Mutations in a minibinder designed against a Vibrionaceae phage repressor

A tryptophan flanked by two phenylalanines, in a strand near the C terminus, was the most distinctive residue of the site on this Vibrionaceae phage repressor protein. All structures and outcomes were computed, and none was measured.

Target: MRNIGFRIKNKRKLRGLTQELLAKKVGVTKAAVSRWETGKNTVASDKLSLLADILEVNADWLLTGDLFASQSEADSAVFWAPLCNEVCASAGNGEINCDYTDRELIPIPQRFIRYQNNRETIFCVLVKGDSMSPVLLDGSIIAVNSIVNDIRDGRMYLIKQGDLLRVKVLQRLPNKILLQSYNVKFKDEIYEDKDTDIQILGEVFWFSSLVPI

Starting minibinder, 74 residues: MKKKLKWIEIPLGVDFSEEESEELVEEAKEAIRKALIELGYEDEIEEVLEKVRERREELKKYGPLSGLAARLVF

This is the structural model for those sequences.
């Protein structure tokens, strides 16, 4: 169960702050920050507002963890999905189990979530490489819903093949699966259903594109 | 000296059935402009907005996409 200490640590790291530097900015000791982050001390109410300002978050969100606390009046409310940088499919039911450690949360505009059947199975992954360029660029983040794992021809899927996580466009053929890349430099791959250990982790329904300035 | 803006992050939906209205596009542009002003990047506003537009145009051939929001990366 995530708590305020976890949210403080996550946002501190996102801002590139050490515990010592955050402590200096808030006006407390490094030990106090450490105890906040491990849940050993509560954050005093007079420090909460300043802490939220320094971490550039809404104070109510910091305190409660409510996904919509700062956006309750806007149509642009966001859903916060976990970023699973090291994804292990350890459950036999195809669920994605990330480490219990700190996970960065990715803001996805609610309009992209409202059409998803089950929000608890949504997670994000960082894309590495260029096989899906120009649609997915290196460093893009994709959102996947793990409950959606049946193949709809021509859609993008996150898959696990052996120990590799891959993003491909899938097509179902008789007793075969076709894996395609948007980047034409990458060849199509065809696997027999009986000869492959491909696990479909979910359909990609949203992504964020990094564009250099 | 302010941090150099290196990247923008554009959230896009895949296979989204809703069409963007002119009103939603203008609201998104204004939200981006406002955020850049608050962060001290007024001079970069038009470049950021053009990059968002260009990226959306590039991706249109791969299916319906929606959203003009951007997240700034330094």
């Amino acid at each position: 169960m995530r708590n305020i200490g976890f949210r403080i640590k996550n946002k501190r790291k996102l801002r590139g702050l050490t515990q010592e530097l955050l402590a200096k900015k808030v006006g407390v000791t490094k030990a106090a920050v450490s105890r906040w982050e491990t849940g050993k001390n509560t954050v005093a109410s007079d420090k909460l507002s300043l802490l939220a300002d320094i971490l550039e978050v809404n104070a109510d969100w910091l305190l409660t963890g409510d996904l919509f606390a700062s956006q309750s009046e806007a149509d642009s409310a966001v859903f916060w999905a976990p970023l699973c940088n090291e994804v292990c499919a350890s459950a036999g039911n195809g669920e994605i189990n990330c480490d219990y450690t700190d996970r960065e949360l990715i803001p996805i505009p609610q309009r992209f979530i409202r059409y998803q059947n089950n929000r608890e199975t949504i997670f994000c992954v960082l894309v590495k490489g260029d096989s899906m360029s120009p649609v997915l660029l290196d460093g893009s983040i994709i959102a996947v819903n793990s409950i959606v794992n049946d193949i709809r021809d021509g859609r993008m899927y996150l898959i696990k093949q052996g120990d590799l996580l891959r993003v491909k466009v899938l097509q179902r053929l008789p007793n075969k699966i076709l894996l395609q890349s948007y980047n034409v430099k990458f060849k199509d791959e065809i696997y027999e259903d009986k000869d492959t250990d491909i696990q479909i982790l979910g359909e990609v329904f949203w992504f964020s594109s990094l564009v250099p300035i | 000296m302010k941090k150099k803006l290196k990247w923008i992050e554009i959230p896009l939906g895949v296979d989204f059935s809703e069409e963007e209205s002119e009103e939603l596009v203008e609201e998104a542009k204004e939200a981006i402009r406002k955020a850049l002003i608050e962060l001290g990047y007024e001079d970069e506003i038009e470049e950021v907005l053009e990059k968002v537009r260009e990226r959306r145009e590039e991706l249109k051939k791969y299916g319906p996409l929606s959203g003009l929001a951007a997240r700034l990366v330094f």

Each candidate was made from, and compared with, the best design so far, called the reference. Residues belong to the binder unless assigned to the target.

The first candidate placed L24F in helix 1 and K51A and R55E in helix 2. The starting design had no reliable binding mode, so the old residues had no known partners. The predicted result was a loss in affinity. The candidate also lacked a defined pose, leaving no contacts to explain the difference.

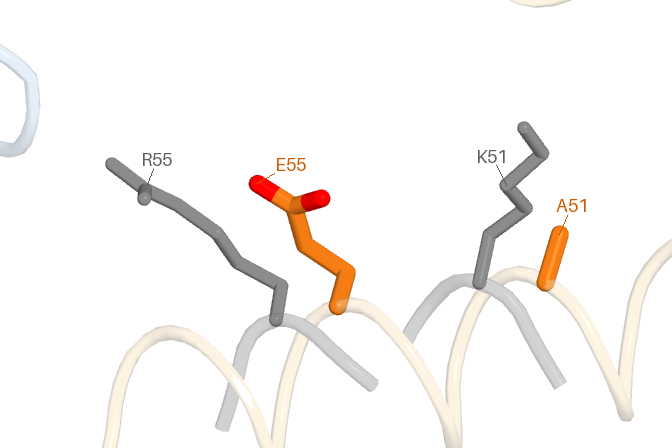
R55E and K51A, with no target residue near enough to draw; close-ups show old side chains gray, new ones orange and target residues blue. Throughout, dashed lines are the polar contacts of just the one model drawn; the text counts only contacts that most of the models share.

P11D and A69E, again without known partners, changed strands 1 and 2. Predicted affinity rose above the reference, and both were kept. A defined pose appeared, with D11 against target W206 and hydrogen-bonded to target S208, while E69 lay against target P109 and formed a salt bridge with target R111. Removing proline may also have helped strand 1 pair with the target's strand.

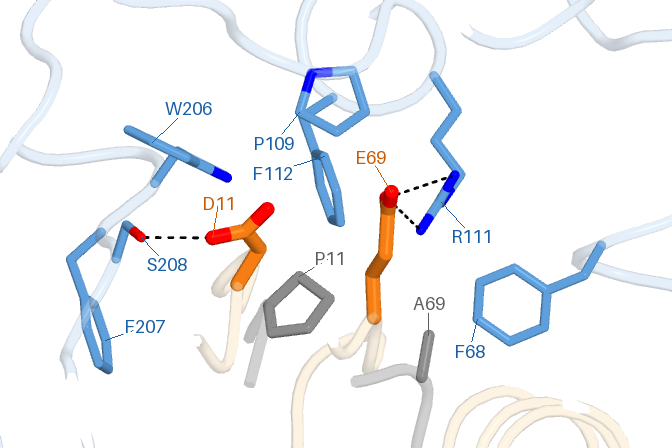
P11D and A69E with target P109, R111, W206 and S208.

W7R replaced a tryptophan resting on target L210, V211 and P212, while E69A removed the salt bridge. The candidate tied on predicted affinity and was not adopted. The pose shifted, R7 found no lasting partner, and A69 touched target F112 and W206 and made a backbone bond to target F207. Neither old side chain seemed indispensable.

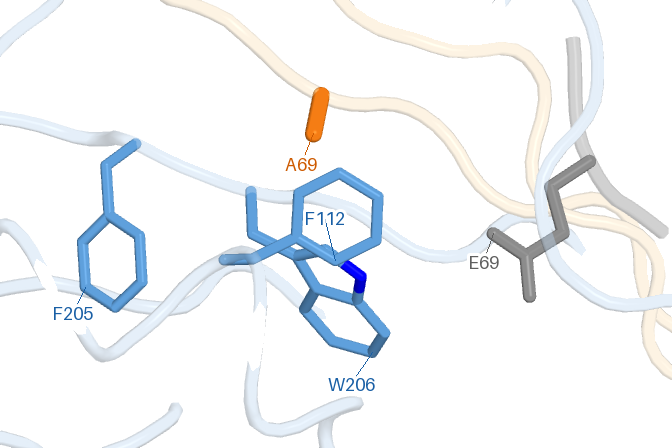
E69A with target F112, F205 and W206.

I8Y, E20V and E23Q followed. I8 had paired its backbone with target V211 and touched target I213, whereas E20 and E23 only grazed target Y115 and R2, respectively. The set was expected to weaken the complex greatly. No reliable pose remained, perhaps because tyrosine crowded the paired strands.

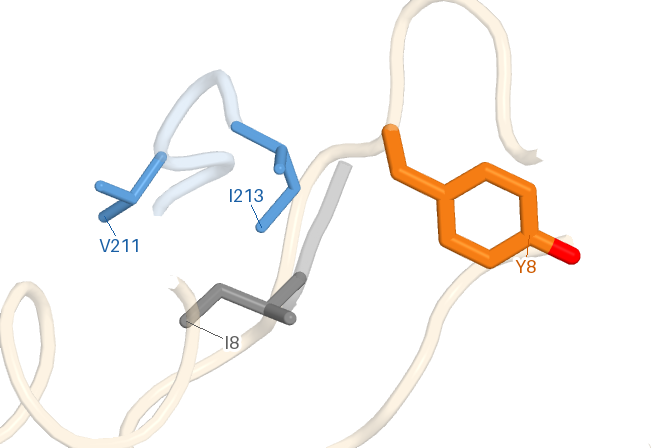
I8Y with target V211 and I213.

I10S and R71M altered an isoleucine that paired with the backbone of target S209 and covered target V211, and an arginine that brushed target P109. The modelled complex became far less stable. Its pose was uncertain, plausibly because serine offered little nonpolar surface and supported a strand less well.

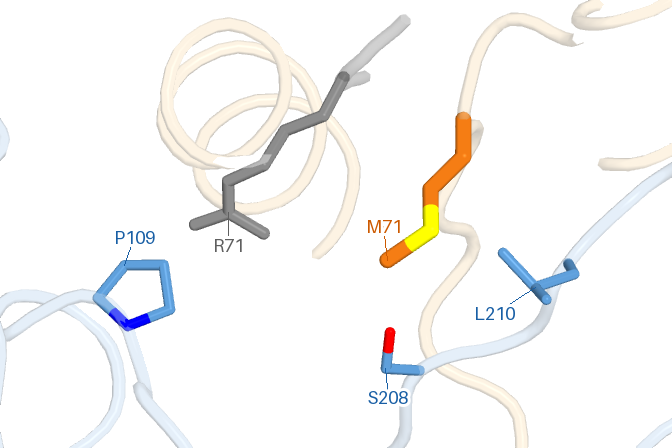
R71M with target P109, S208 and L210.

K6R, E19F and L59R came next. K6 had a backbone bond to target I213, E19 had no regular partner, and L59 sat on target V135 and F207. A large loss in affinity was predicted. The pose dissolved, and a charge on that hydrophobic patch was a likely, though untested, cause.

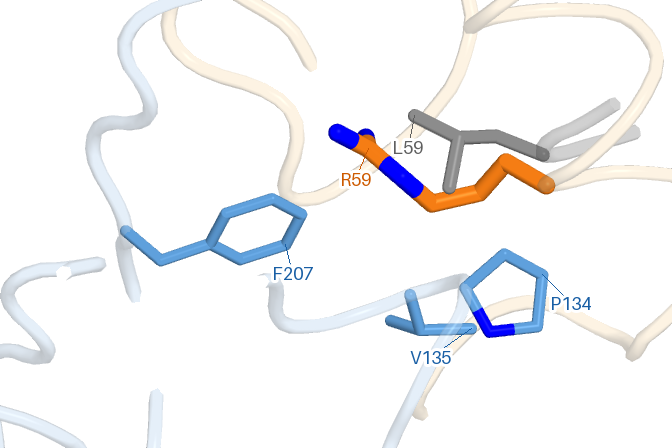
L59R with target P134, V135 and F207.

W7A trimmed the tryptophan on target L210 through P212, and P64L changed a loop proline that made no persistent contact. Predicted affinity climbed far above the reference, and both were retained. A7 only skimmed the target, but L64 reached target V135, R55 hydrogen-bonded to target S209, and E69 met target F112. Added hydrophobic cover, less bulk on strand 1, or both could have been responsible.

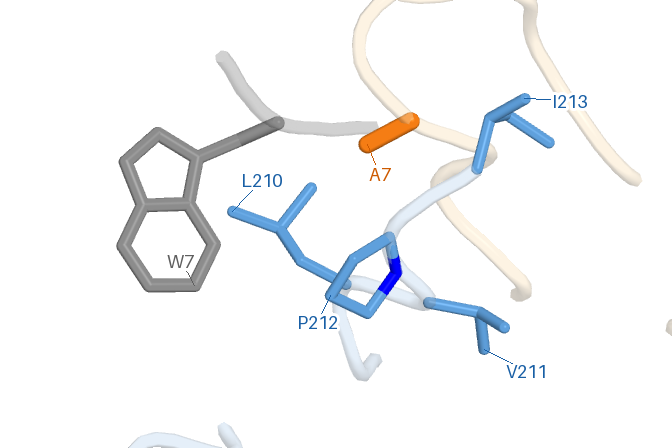
W7A with target L210, V211, P212 and I213.

F16Y, Y62L and L72F were combined. F16 had rested on target F112 and Y62 on target P134, V135 and Y182, while L72 had no consistent partner. The candidate lost heavily on predicted affinity. It could not be placed reliably; burying a hydroxyl at position 16 or losing the broad ring at 62 might have been costly.

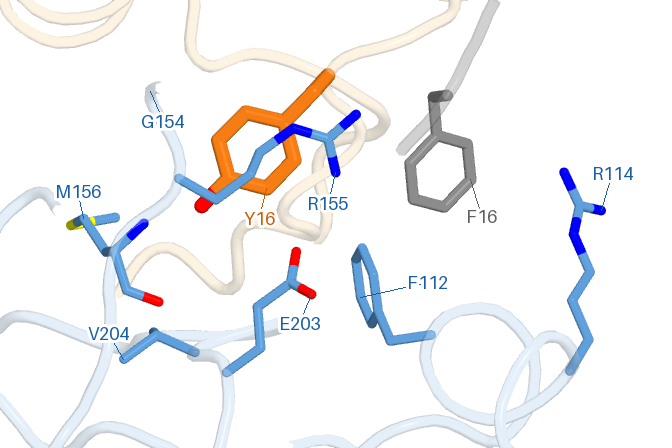
F16Y with target F112, R155, M156 and V204.

D11N and G13P altered the aspartate contacting target W206 and S208 and a glycine lightly touching target F112, F205 and W206. The pair was expected to weaken the complex severely. N11 stayed on the tryptophan but lost the hydrogen bond, and P13 met target F112. Proline, which lacks an amide hydrogen, may also have strained the strand.

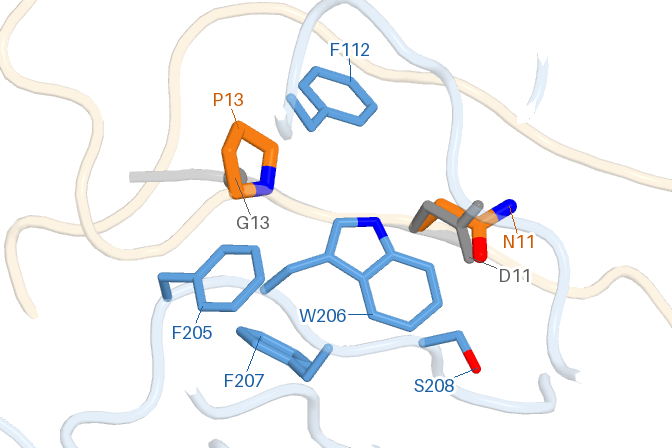
D11N and G13P with target F112, W206 and S208.

I8V shortened the residue beside target V211 and I213, and R71Q replaced an arginine now grazing target S208. The modelled complex was less stable. V8 preserved both contacts and Q71 had none that lasted, so the contacts offered little explanation.

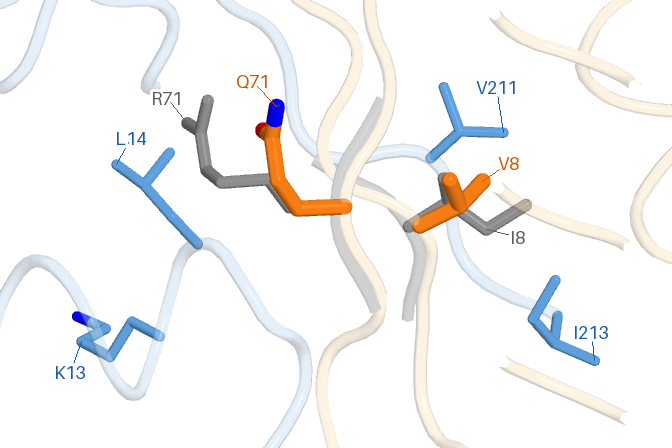
I8V and R71Q with target K13, L14, V211 and I213.

L5E, A7L and I10R changed residues that respectively leaned on target I213, skimmed target V211 through I213, and covered target V211. The prediction was a steep drop in affinity. No dependable pose survived, suggesting that charges suited this nonpolar stretch poorly.

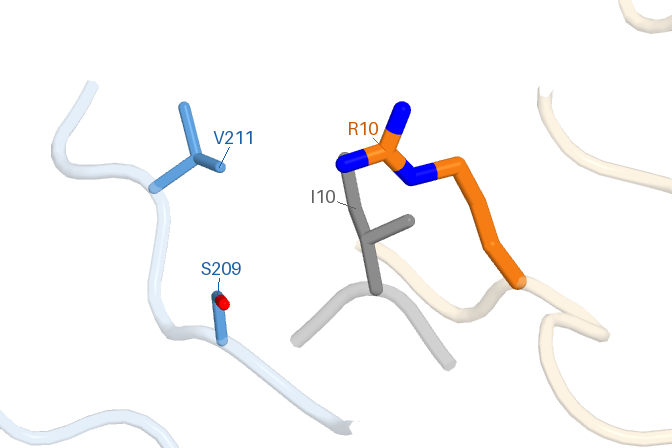
I10R with target S209 and V211.

K51W replaced a lysine that hydrogen-bonded to the backbone of target P212 and touched target I213, and L72G removed a side chain with no stable target contact. Predicted affinity sank below the reference. W51 settled on target S209 and V211, while I10 lost target V211 and D11 lost its hydrogen bond. The large ring may have displaced strand 1.

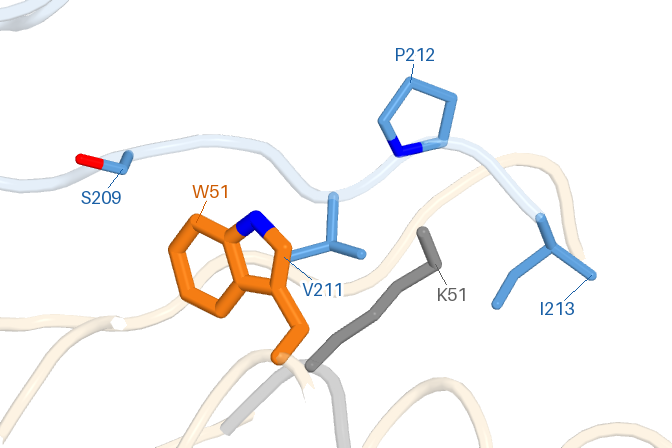
K51W with target S209, V211, P212 and I213.

E20L and K51V changed the glutamate grazing target Y115 and the same lysine. This candidate lost by a wide margin on predicted affinity. L20 had no steady partner and V51 touched only target V211. F16 left target F112, and D15 lost salt bridges to target R152 and R155. Valine, like tryptophan, failed to reproduce the lysine's hydrogen bond, which may have mattered.

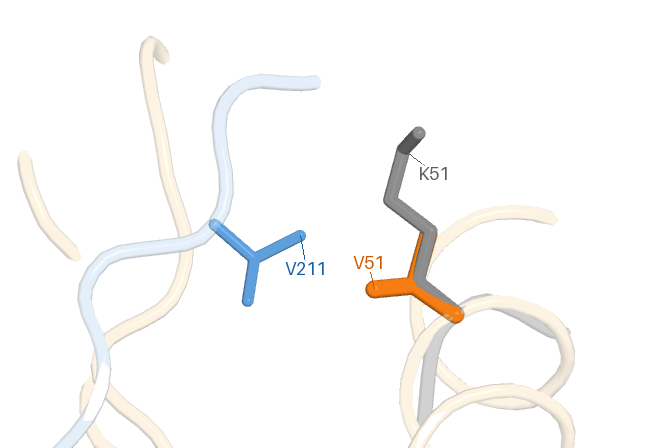
K51V with target V211.

L12I, V14L and R56Y were introduced together. L12 and V14 had made backbone bonds and side-chain contacts with target F207 and F205, respectively; R56 had no regular partner. The set was expected to strengthen the complex and was carried forward. I12 kept its contacts, and L14 added target F207 and a backbone bond to target Y115. D15 and S17 gained hydrogen bonds to target K11 and N10, while Y56 made no lasting contact. Leucine perhaps filled the aromatic surface better.

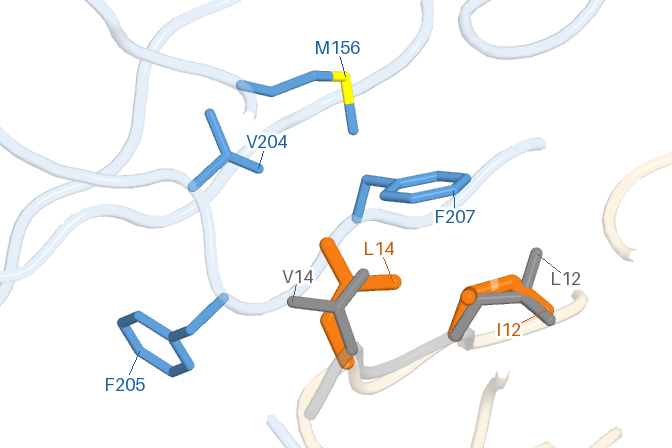
V14L and L12I with target M156, V204, F205 and F207.

L24S replaced a leucine brushing target R111, and S66V changed a loop serine with no persistent contact. The modelled complex became more stable, and both were kept. Neither new residue engaged the target steadily. E69 packed against target R111, whereas the backbone bonds from L14 to target Y115 and from D15 to target K11 disappeared. The contacts did not clearly account for the gain.

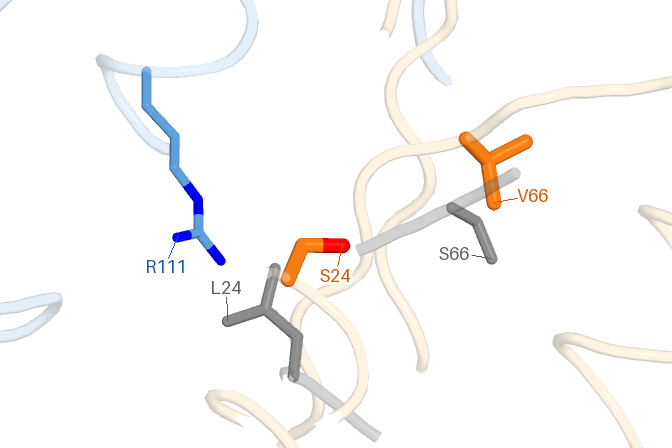
L24S and S66V with target R111.

D11V, L14V and E69A altered three contacting residues. D11 had touched target P109, F112, W206 and S208; L14, target V204 and F205; and E69, target P109, R111 and F112. A loss in affinity was predicted. V11 kept much of its packing but not the hydrogen bond, V14 lost target V204, and A69 retained only target F112. Because E69A had appeared in an earlier tie, positions 11 and 14 may have contributed more, although the backgrounds differed.

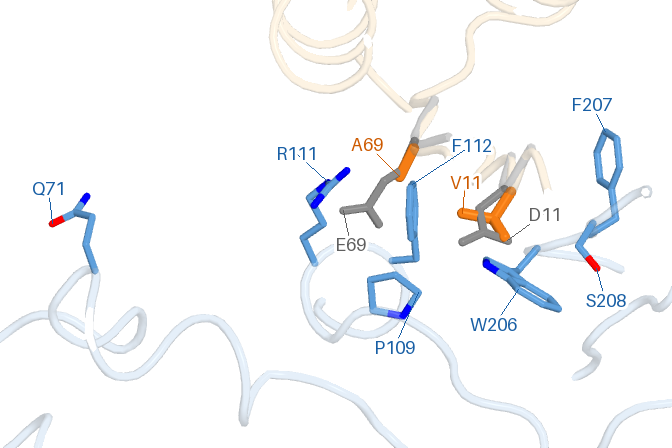
D11V and E69A with target P109, R111, F112, W206 and S208.

The best design was therefore the L24S and S66V candidate, which also carried W7A, P11D, L12I, V14L, R56Y, P64L and A69E. It had a well-defined modelled interface and far higher predicted affinity than the start.

Final sequence: MKKKLKAIEIDIGLDFSEEESEESVEEAKEAIRKALIELGYEDEIEEVLEKVRERYEELKKYGLLVGLEARLVF

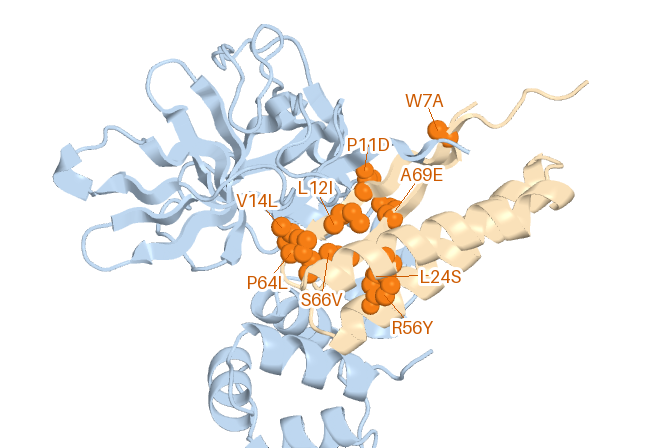
The final complex, with the target pale blue, the binder pale orange and side chains that differ from the start as orange spheres.

Overall, the predictions favored a binder strand whose positions 6, 8, 10, 12 and 14 paired with the backbone of target I213, V211, S209, F207 and F205. Aliphatic side chains suited positions 5, 8, 10, 12 and 14, and alanine sufficed at 7. Aspartate at 11 beside target W206 and S208, glutamate at 69 beside target R111, and phenylalanine at 16 on target F112 served the adjoining surface. L59, Y62 and L64 covered the hydrophobic patch around target V135, with long, basic K51 and R55 nearby.

With the caveat that no mutation was tested alone, the predictions disfavored charges at 5, 10 and 59, serine at 10, proline within strand 1, tyrosine or valine at 8, and replacing D11, K51 or Y62.